The starting design was a 73-residue, three-helix minibinder against a hemin receptor from unclassified Betaproteobacteria.

Target sequence: MTPEQIDLVQRTWRAVLPVGDTAAELFYGKLFSLDPEVRRLFKNDMVDQGRNLTAMISVAVGALAKPERIRLAVRQLGERHAAYGVERRHFELVGVALIWTLEKCLGEAFTPDVKDAWRATYVFLTEAMLIGA

Starting binder: SFEEFKEKLKGKSDDELSEARKEMMKEQKEEAREEVEGNEELSEEEKKEQAAINFAFKRMLGEIAFIAYMLSR

Predicted starting complex, target first:
Amino acid sequence: MTPEQIDLVQRTWRAVLPVGDTAAELFYGKLFSLDPEVRRLFKNDMVDQGRNLTAMISVAVGALAKPERIRLAVRQLGERHAAYGVERRHFELVGVALIWTLEKCLGEAFTPDVKDAWRATYVFLTEAMLIGA
Amino acid sequence: SFEEFKEKLKGKSDDELSEARKEMMKEQKEEAREEVEGNEELSEEEKKEQAAINFAFKRMLGEIAFIAYMLSR
């Protein structure tokens, strides 16, 4: 990732945060296609779940300029990665939902350069978590 | 493995899955804090920052695993 791509991701994420509850709803809705069963899982906790999601992304996005801090964190994933068994195809599915959500939240600000920067970020984080574990 | 992860969640009600997800997050947060506690090279502020980063990555991995389970059932 380039410094310019990191800057684009950080700036556009700051633009999404004021509508973070909506972004989280869009994200989970895209993944589960507004399935009533999925909605029940979030019935009393939707705001909290959405804020946990956006807080998690904010920390990861903020750390993009500090790759040594990311490397330290992913080295600590070992037993959890083995226990969960997350595969590349699972990351790819989540990535589609994330990119779709950002497009809806950013509208015209979701230019091809912004989309490419977010794709590169997601690939970087995915590879770090798959390799580091 | 993912199959072993699915087996641990198999048969849980929606309420039980919601609680399992919350318990995972609680465990991830405690682990992230413990991982930095013994690092003498980090200041107290650096420990707080690194713990937050560790927690975020554990959360991302756990959330992807949970999503994958929900879509597979």

Helix 3 formed the core of the interface, laying binder I53, F57, M60, L61 and I64 against a largely hydrophobic surface. Helix 2 added salt bridges to target R40 and R80. All structures and outcomes were computed, not measured.

Each design was made from the best one so far, called the baseline, and compared with it. Below, mutated residues belong to the binder and their contact partners to the target.

## Design 1

S18->Q and E35->K changed helix 2, where S18 grazed D45 and E35 rested on Q76. Predicted affinity was reduced. Q18 made only marginal contacts and K35 stayed on Q76, so the local contacts did not explain the loss.

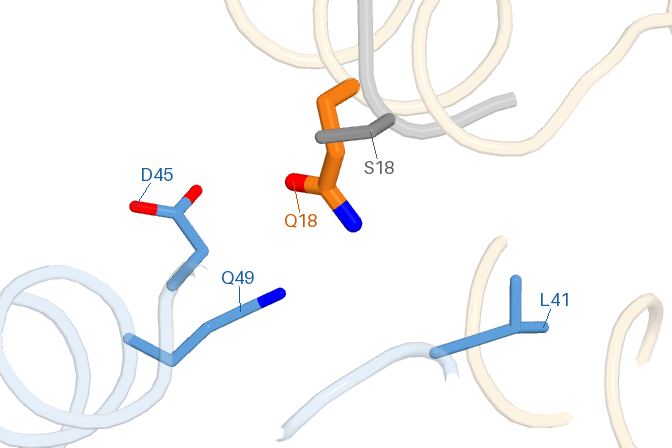
S18->Q near target L41, D45 and Q49, with the old side chain gray, the new one orange and target residues blue. The close-ups each come from a single predicted structure, whose polar contacts are dashed; some don't hold up in repeat predictions, and the text doesn't count them.

## Design 2

K12->M changed a loop residue with no steady contact, E63->Q a hydrogen-bond partner of Y28, and L71->R a residue lying against F32 and L93. The set was a predicted improvement and became the baseline. R71 kept L93 and formed a salt bridge with D35, while M12 stayed free and Q63 lost the hydrogen bond. The new charge pair plausibly helped, although it was not tested alone.

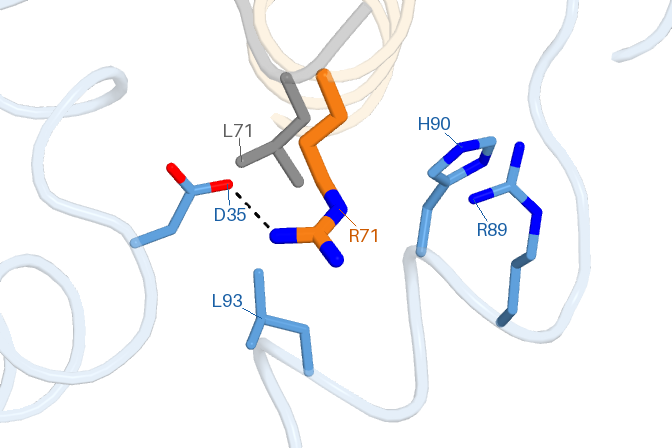
L71->R near target D35, R89 and L93, with the old binder laid onto the new pose.

## Design 3

F57->V and I64->Y altered the core, where F57 contacted I70, A73, V74, L125 and M129, and I64 contacted V86, H90, F91 and V94. This binder was predicted to stick far worse than the baseline. V57 reached only A73 and M129, and Y64 only F91 and V94, suggesting a costly loss of hydrophobic packing.

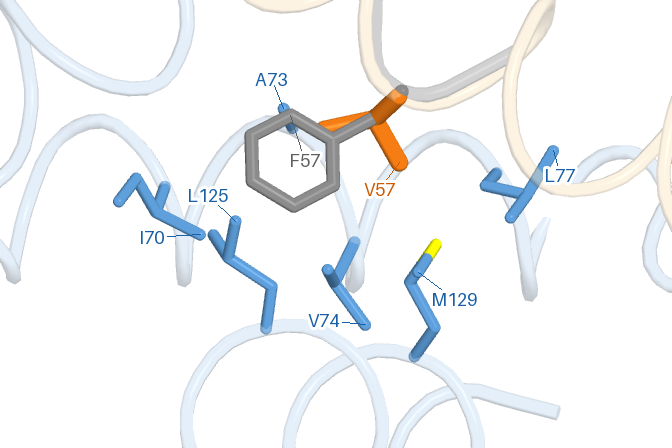
F57->V among target I70, A73, V74, L125 and M129.

## Design 4

D15->K, L61->D and I67->D came together. D15 had paired with K43, L61 had nestled among L77, R80, H81, Y84 and V86, and I67 had touched V38. Modelled binding was severely impaired. In a different pose, K15 had no steady partner, D61 paired with R80, and D67 hydrogen-bonded around N44. The cost of burying carboxylates may have driven the rearrangement.

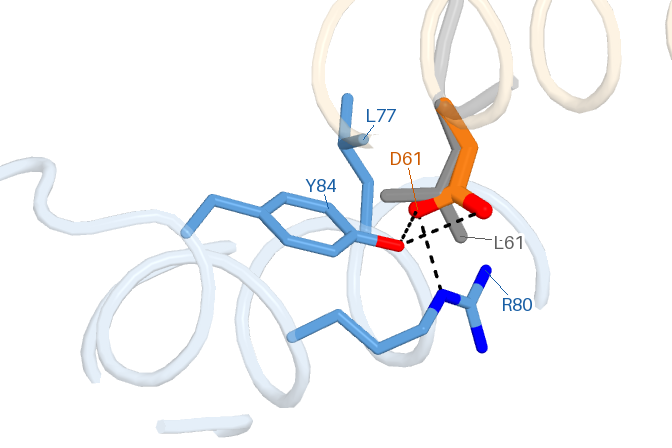
L61->D near target L77, R80 and Y84, with the old binder laid onto the new pose.

## Design 5

D15->N and R71->S replaced the salt-bridge partners of K43 and D35, and A65->I enlarged a residue facing Y84. In predicted binding, the advantage went to the baseline. N15 hydrogen-bonded to N44 and S71 to D35, while I65 added V86. The neutral hydrogen bonds were probably poor substitutes for charge pairs.

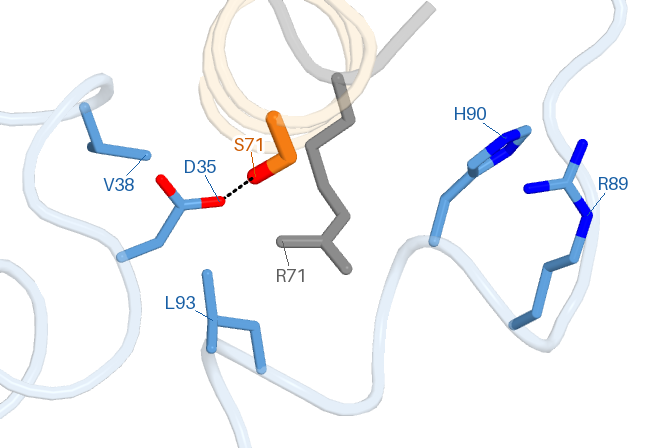
R71->S near target D35, V38 and L93.

## Design 6

L42->V changed a loop residue that brushed R69, and M70->I one that lay on R40 and L41. With both introduced, binding was expected to stay about the same, and neither was kept. V42 made no steady contact, and binder I70 touched E37 and L41, suggesting tolerant positions.

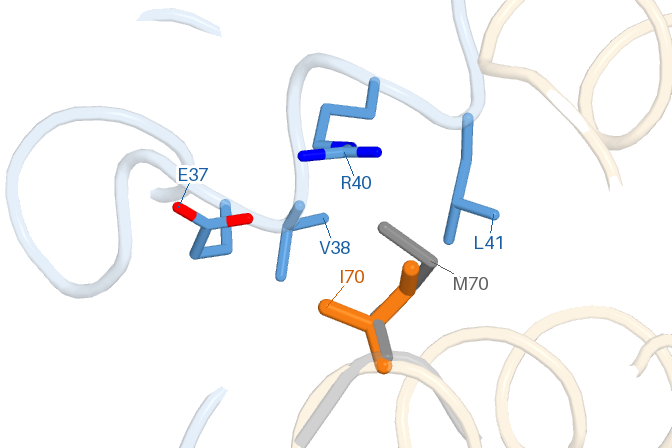
M70->I near target E37, R40 and L41.

## Design 7

Q50->H, R59->K and L61->D changed helix 3. Q50 had hydrogen-bonded to the R69 backbone, R59 had leaned on M56, and L61 had occupied the site around L77. Predicted affinity fell sharply. No reliable pose emerged, but as in design 4, charge at position 61 was a plausible cause.

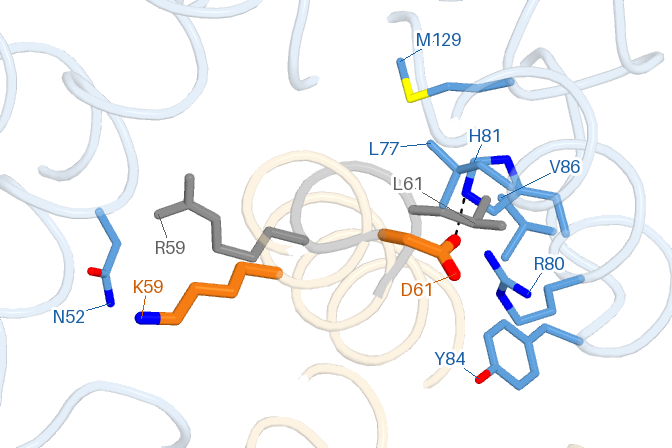
L61->D and R59->K with target N52, L77, R80 and Y84.

## Design 8

E49->A replaced the salt-bridge partner of K66, and N54->D a residue resting on A73. The pair was a large predicted setback. The binder could not be placed with confidence, so any cost of losing the bridge or setting a charge against alanine remained conjecture.

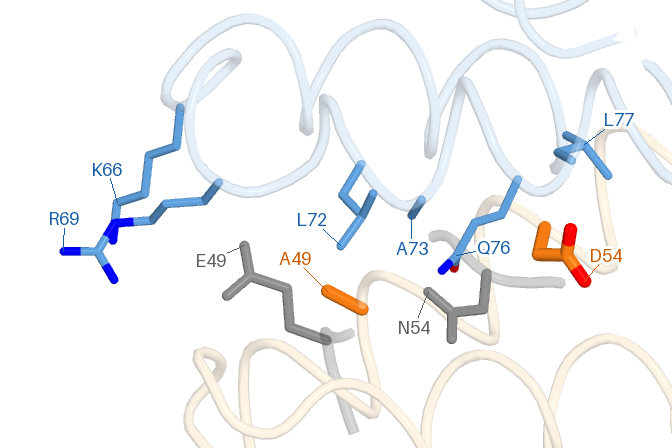
N54->D and E49->A with target K66, A73 and Q76.

## Design 9

R21->M replaced an arginine that touched F42 and hydrogen-bonded to Q49 and the L41 backbone, while N54->T changed the neighbor of A73. This binder was expected to hold less well than the baseline. M21 kept only F42, and T54 gained a hydrogen bond to Q76. Losing the arginine's hydrogen bonds may have outweighed that gain.

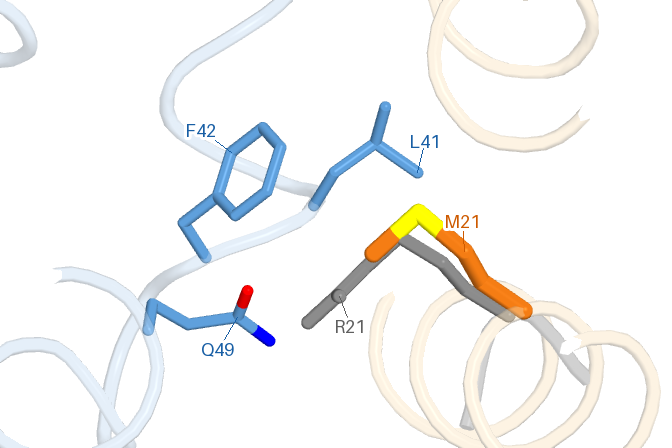
R21->M near target L41, F42 and Q49.

## Design 10

R59->L changed the residue on M56, and I64->Y the one among V86, H90, F91 and V94. Computed binding was preserved, and the baseline stood. Both kept those contacts, and Y64 added M129 and a hydrogen bond to Y122. Tyrosine could evidently fit here, pointing to F57->V as the likelier problem in design 3.

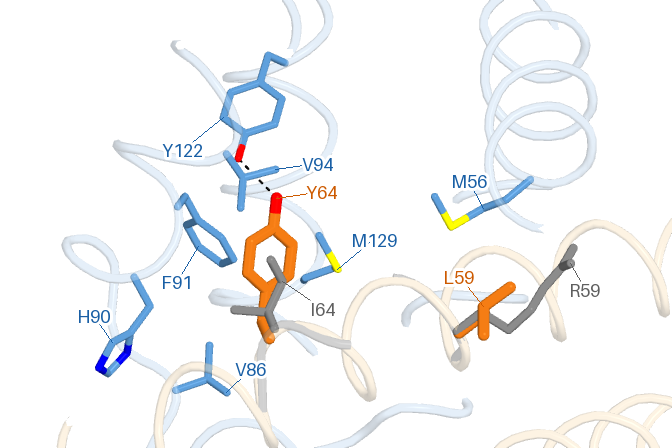
I64->Y and R59->L with target M56, F91, Y122 and M129.

## Design 11

L17->A, A52->G and I53->V each shortened a side chain. L17 had skimmed L41, A52 had touched V59, and I53 had contacted V59, A63 and R69. The binding prediction strongly favored the baseline. A17 and G52 made little or no contact, and V53 lost A63. Thinner packing and glycine's low helix propensity may both have contributed.

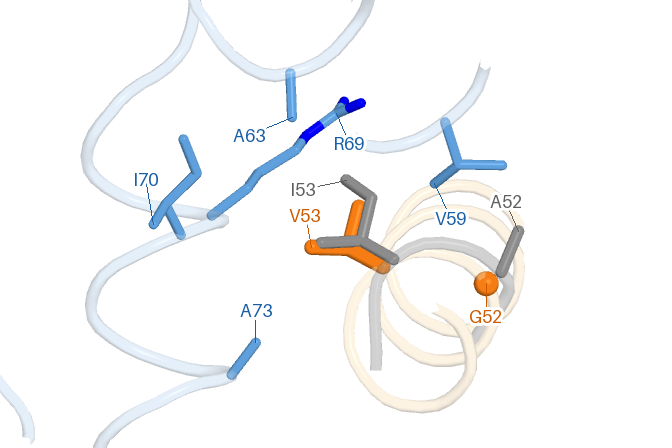
I53->V and A52->G near target V59, A63 and R69.

## Design 12

I53->L, L61->M and M70->N changed residues seated around V59, L77 and L41, respectively. With these in place, binding was predicted to remain similar, and none was carried forward. Binder L53 added I70 and A73, M61 reached F91 and M129, and N70 hydrogen-bonded to R40 and the E37 backbone. Both core sites appeared to accept hydrophobic residues of similar size.

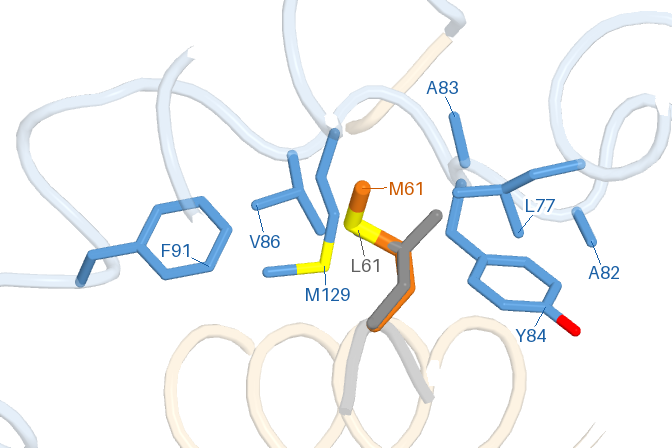
L61->M among target L77, Y84, F91 and M129.

## Design 13

D15->W, K58->V and M70->N were combined. D15 had paired with K43, K58 had sat near the like-charged R80, and M70 had covered R40 and L41. Predicted affinity was greatly reduced, with no dependable pose. Because N70 was tolerated in design 12, suspicion fell on the other two mutations.

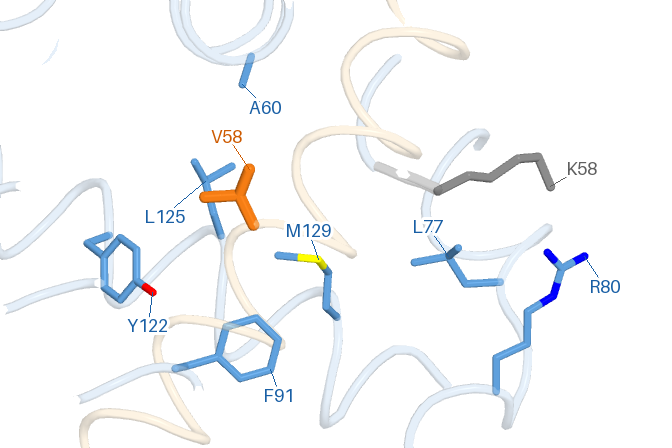
K58->V near target L77 and R80, with the variant laid onto the earlier design's pose.

## Design 14

L61->V shortened the residue among L77, R80, H81, Y84 and V86, and F66->L the one against L41. The pair was a predicted gain and became the baseline. V61 contacted L77, H81, V86 and M129, L66 stayed on L41, and binder E27 paired with target R80. Valine may have allowed a better fit, but neither mutation was isolated.

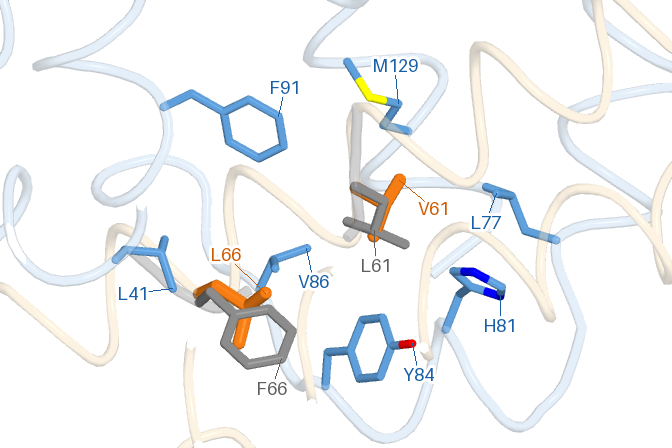
L61->V and F66->L with target L41, L77, H81, V86 and M129.

## Design 15

R21->M replaced the hydrogen-bond donor to L41 and Q49, and I64->L the residue among V86, H90, F91 and V94. This binder was predicted to attach far more weakly than the baseline. M21 kept its packing but lost the hydrogen bonds, while L64 retained the same neighbors. The larger drop than in design 9 hinted that shape at position 64 also mattered.

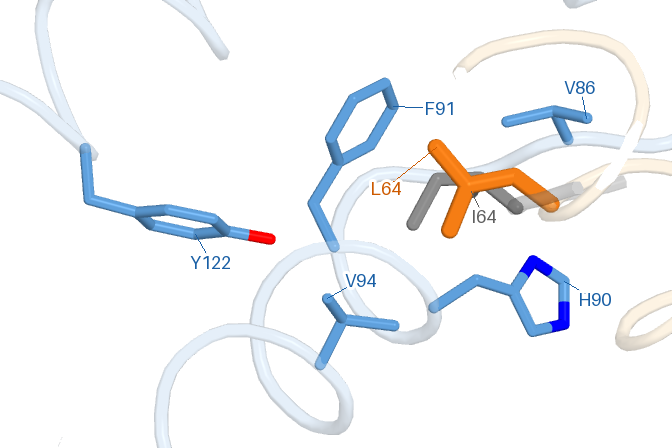
I64->L among target V86, H90, F91 and V94.

## Design 16

L17->F, I53->R and K58->I came next. L17 had grazed L41, I53 had contacted V59, A63 and R69, and K58 had lain on L77 and H81 while hydrogen-bonding to the Q76 backbone. Modelled binding was badly impaired, and the pose was uncertain. An arginine on a nonpolar patch beside target R69 was one possible cause.

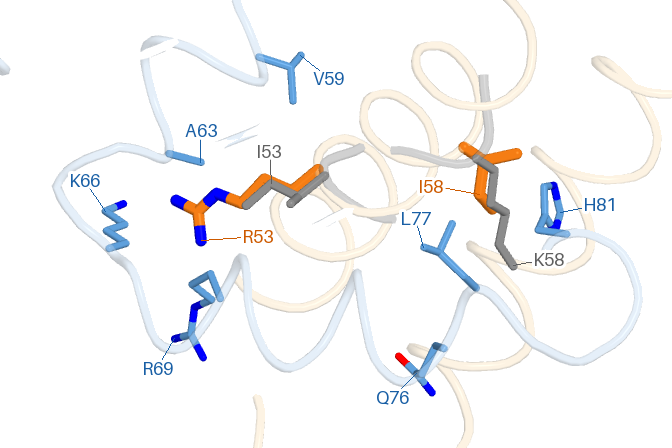
I53->R and K58->I with target V59, R69, Q76 and L77, with the variant laid onto the earlier design's pose.

## Design 17

K58->I, I64->L and R71->L changed the residues engaging the Q76 backbone, the F91 site and D35, respectively. The baseline held a large advantage in predicted binding. I58 lost the hydrogen bond, L64 lost V94, and L71 lost the salt bridge. Any of these could have contributed.

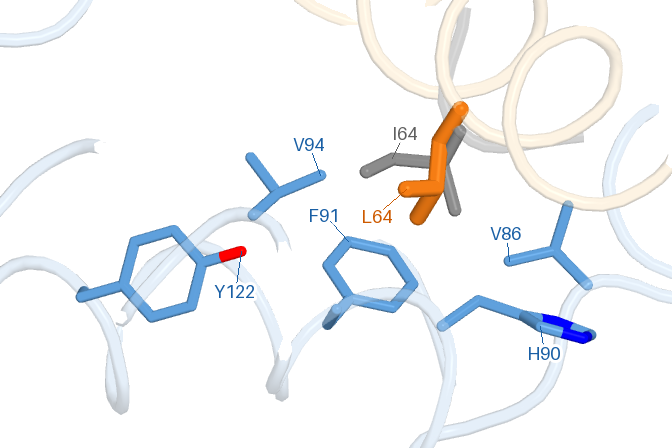
I64->L with target V86, H90, F91 and V94.

## Design 18

N54->L replaced a residue that touched A73 and hydrogen-bonded to Q76, and A65->W one that faced Y84. With both introduced, binding was expected to weaken greatly. L54 traded its hydrogen bond for packing, and W65 added A83 and V86. However, binder F2, M24 and E27 lost contacts, suggesting that the added bulk disturbed the neighboring helices.

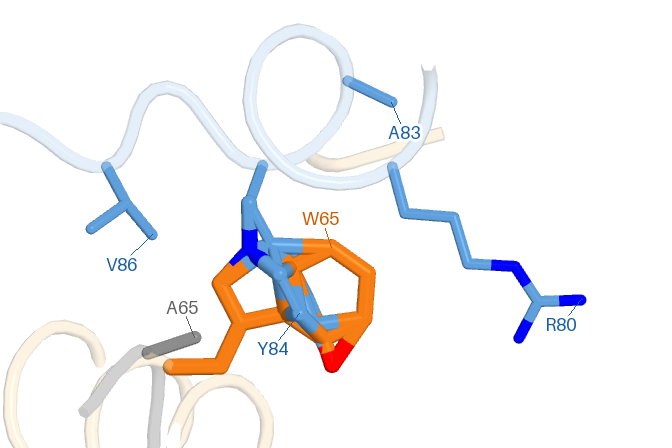
A65->W near target A83, Y84 and V86.

## Design 19

E31->L replaced a salt-bridge partner of R80, and A65->G the alanine against Y84. Predicted affinity dropped steeply. No trustworthy pose was obtained, leaving a lost charge pair and a less stable helix as untested explanations.

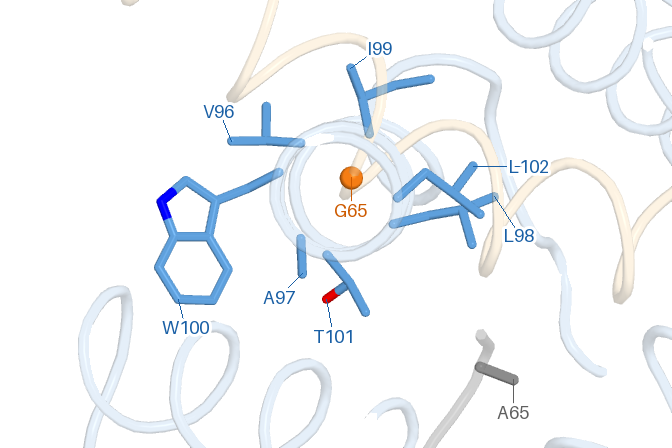
A65->G with target V96 through L102, with the variant laid onto the earlier design's pose.

## Final design and target preferences

Design 14 was the best overall, carrying K12->M, L61->V, E63->Q, F66->L and L71->R. It had a confidently modelled interface and was predicted to bind far better than the start.

Final binder: SFEEFKEKLKGMSDDELSEARKEMMKEQKEEAREEVEGNEELSEEEKKEQAAINFAFKRMVGQIALIAYMRSR

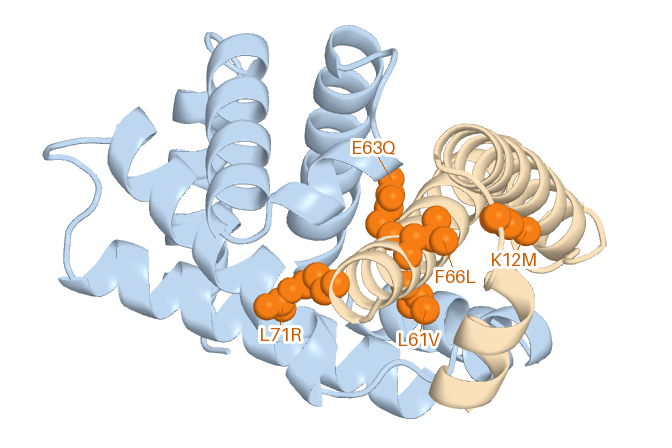
The final complex, with the target pale blue, the binder pale orange and side chains that differ from the start as orange spheres.

The predictions favored a hydrophobic face on binder helix 3: isoleucine or leucine at 53, phenylalanine at 57, valine, leucine or methionine at 61, and isoleucine at 64, where tyrosine was tolerated in one combination. Around this core they favored alanine at 52 and 65 and a set of polar anchors. Binder D15, E31, E49 and R71 paired with target K43, R80, K66 and D35, respectively, while binder R21, N54 and K58 supplied hydrogen bonds. Position 70 was permissive.

Because mutations always came in groups, individual liabilities were inferred. The predictions argued against charge at binder 53 or 61, smaller residues at 53 or 57, leucine at 64, glycine in helix 3, bulk at 65, and nonpolar replacements for the polar anchors.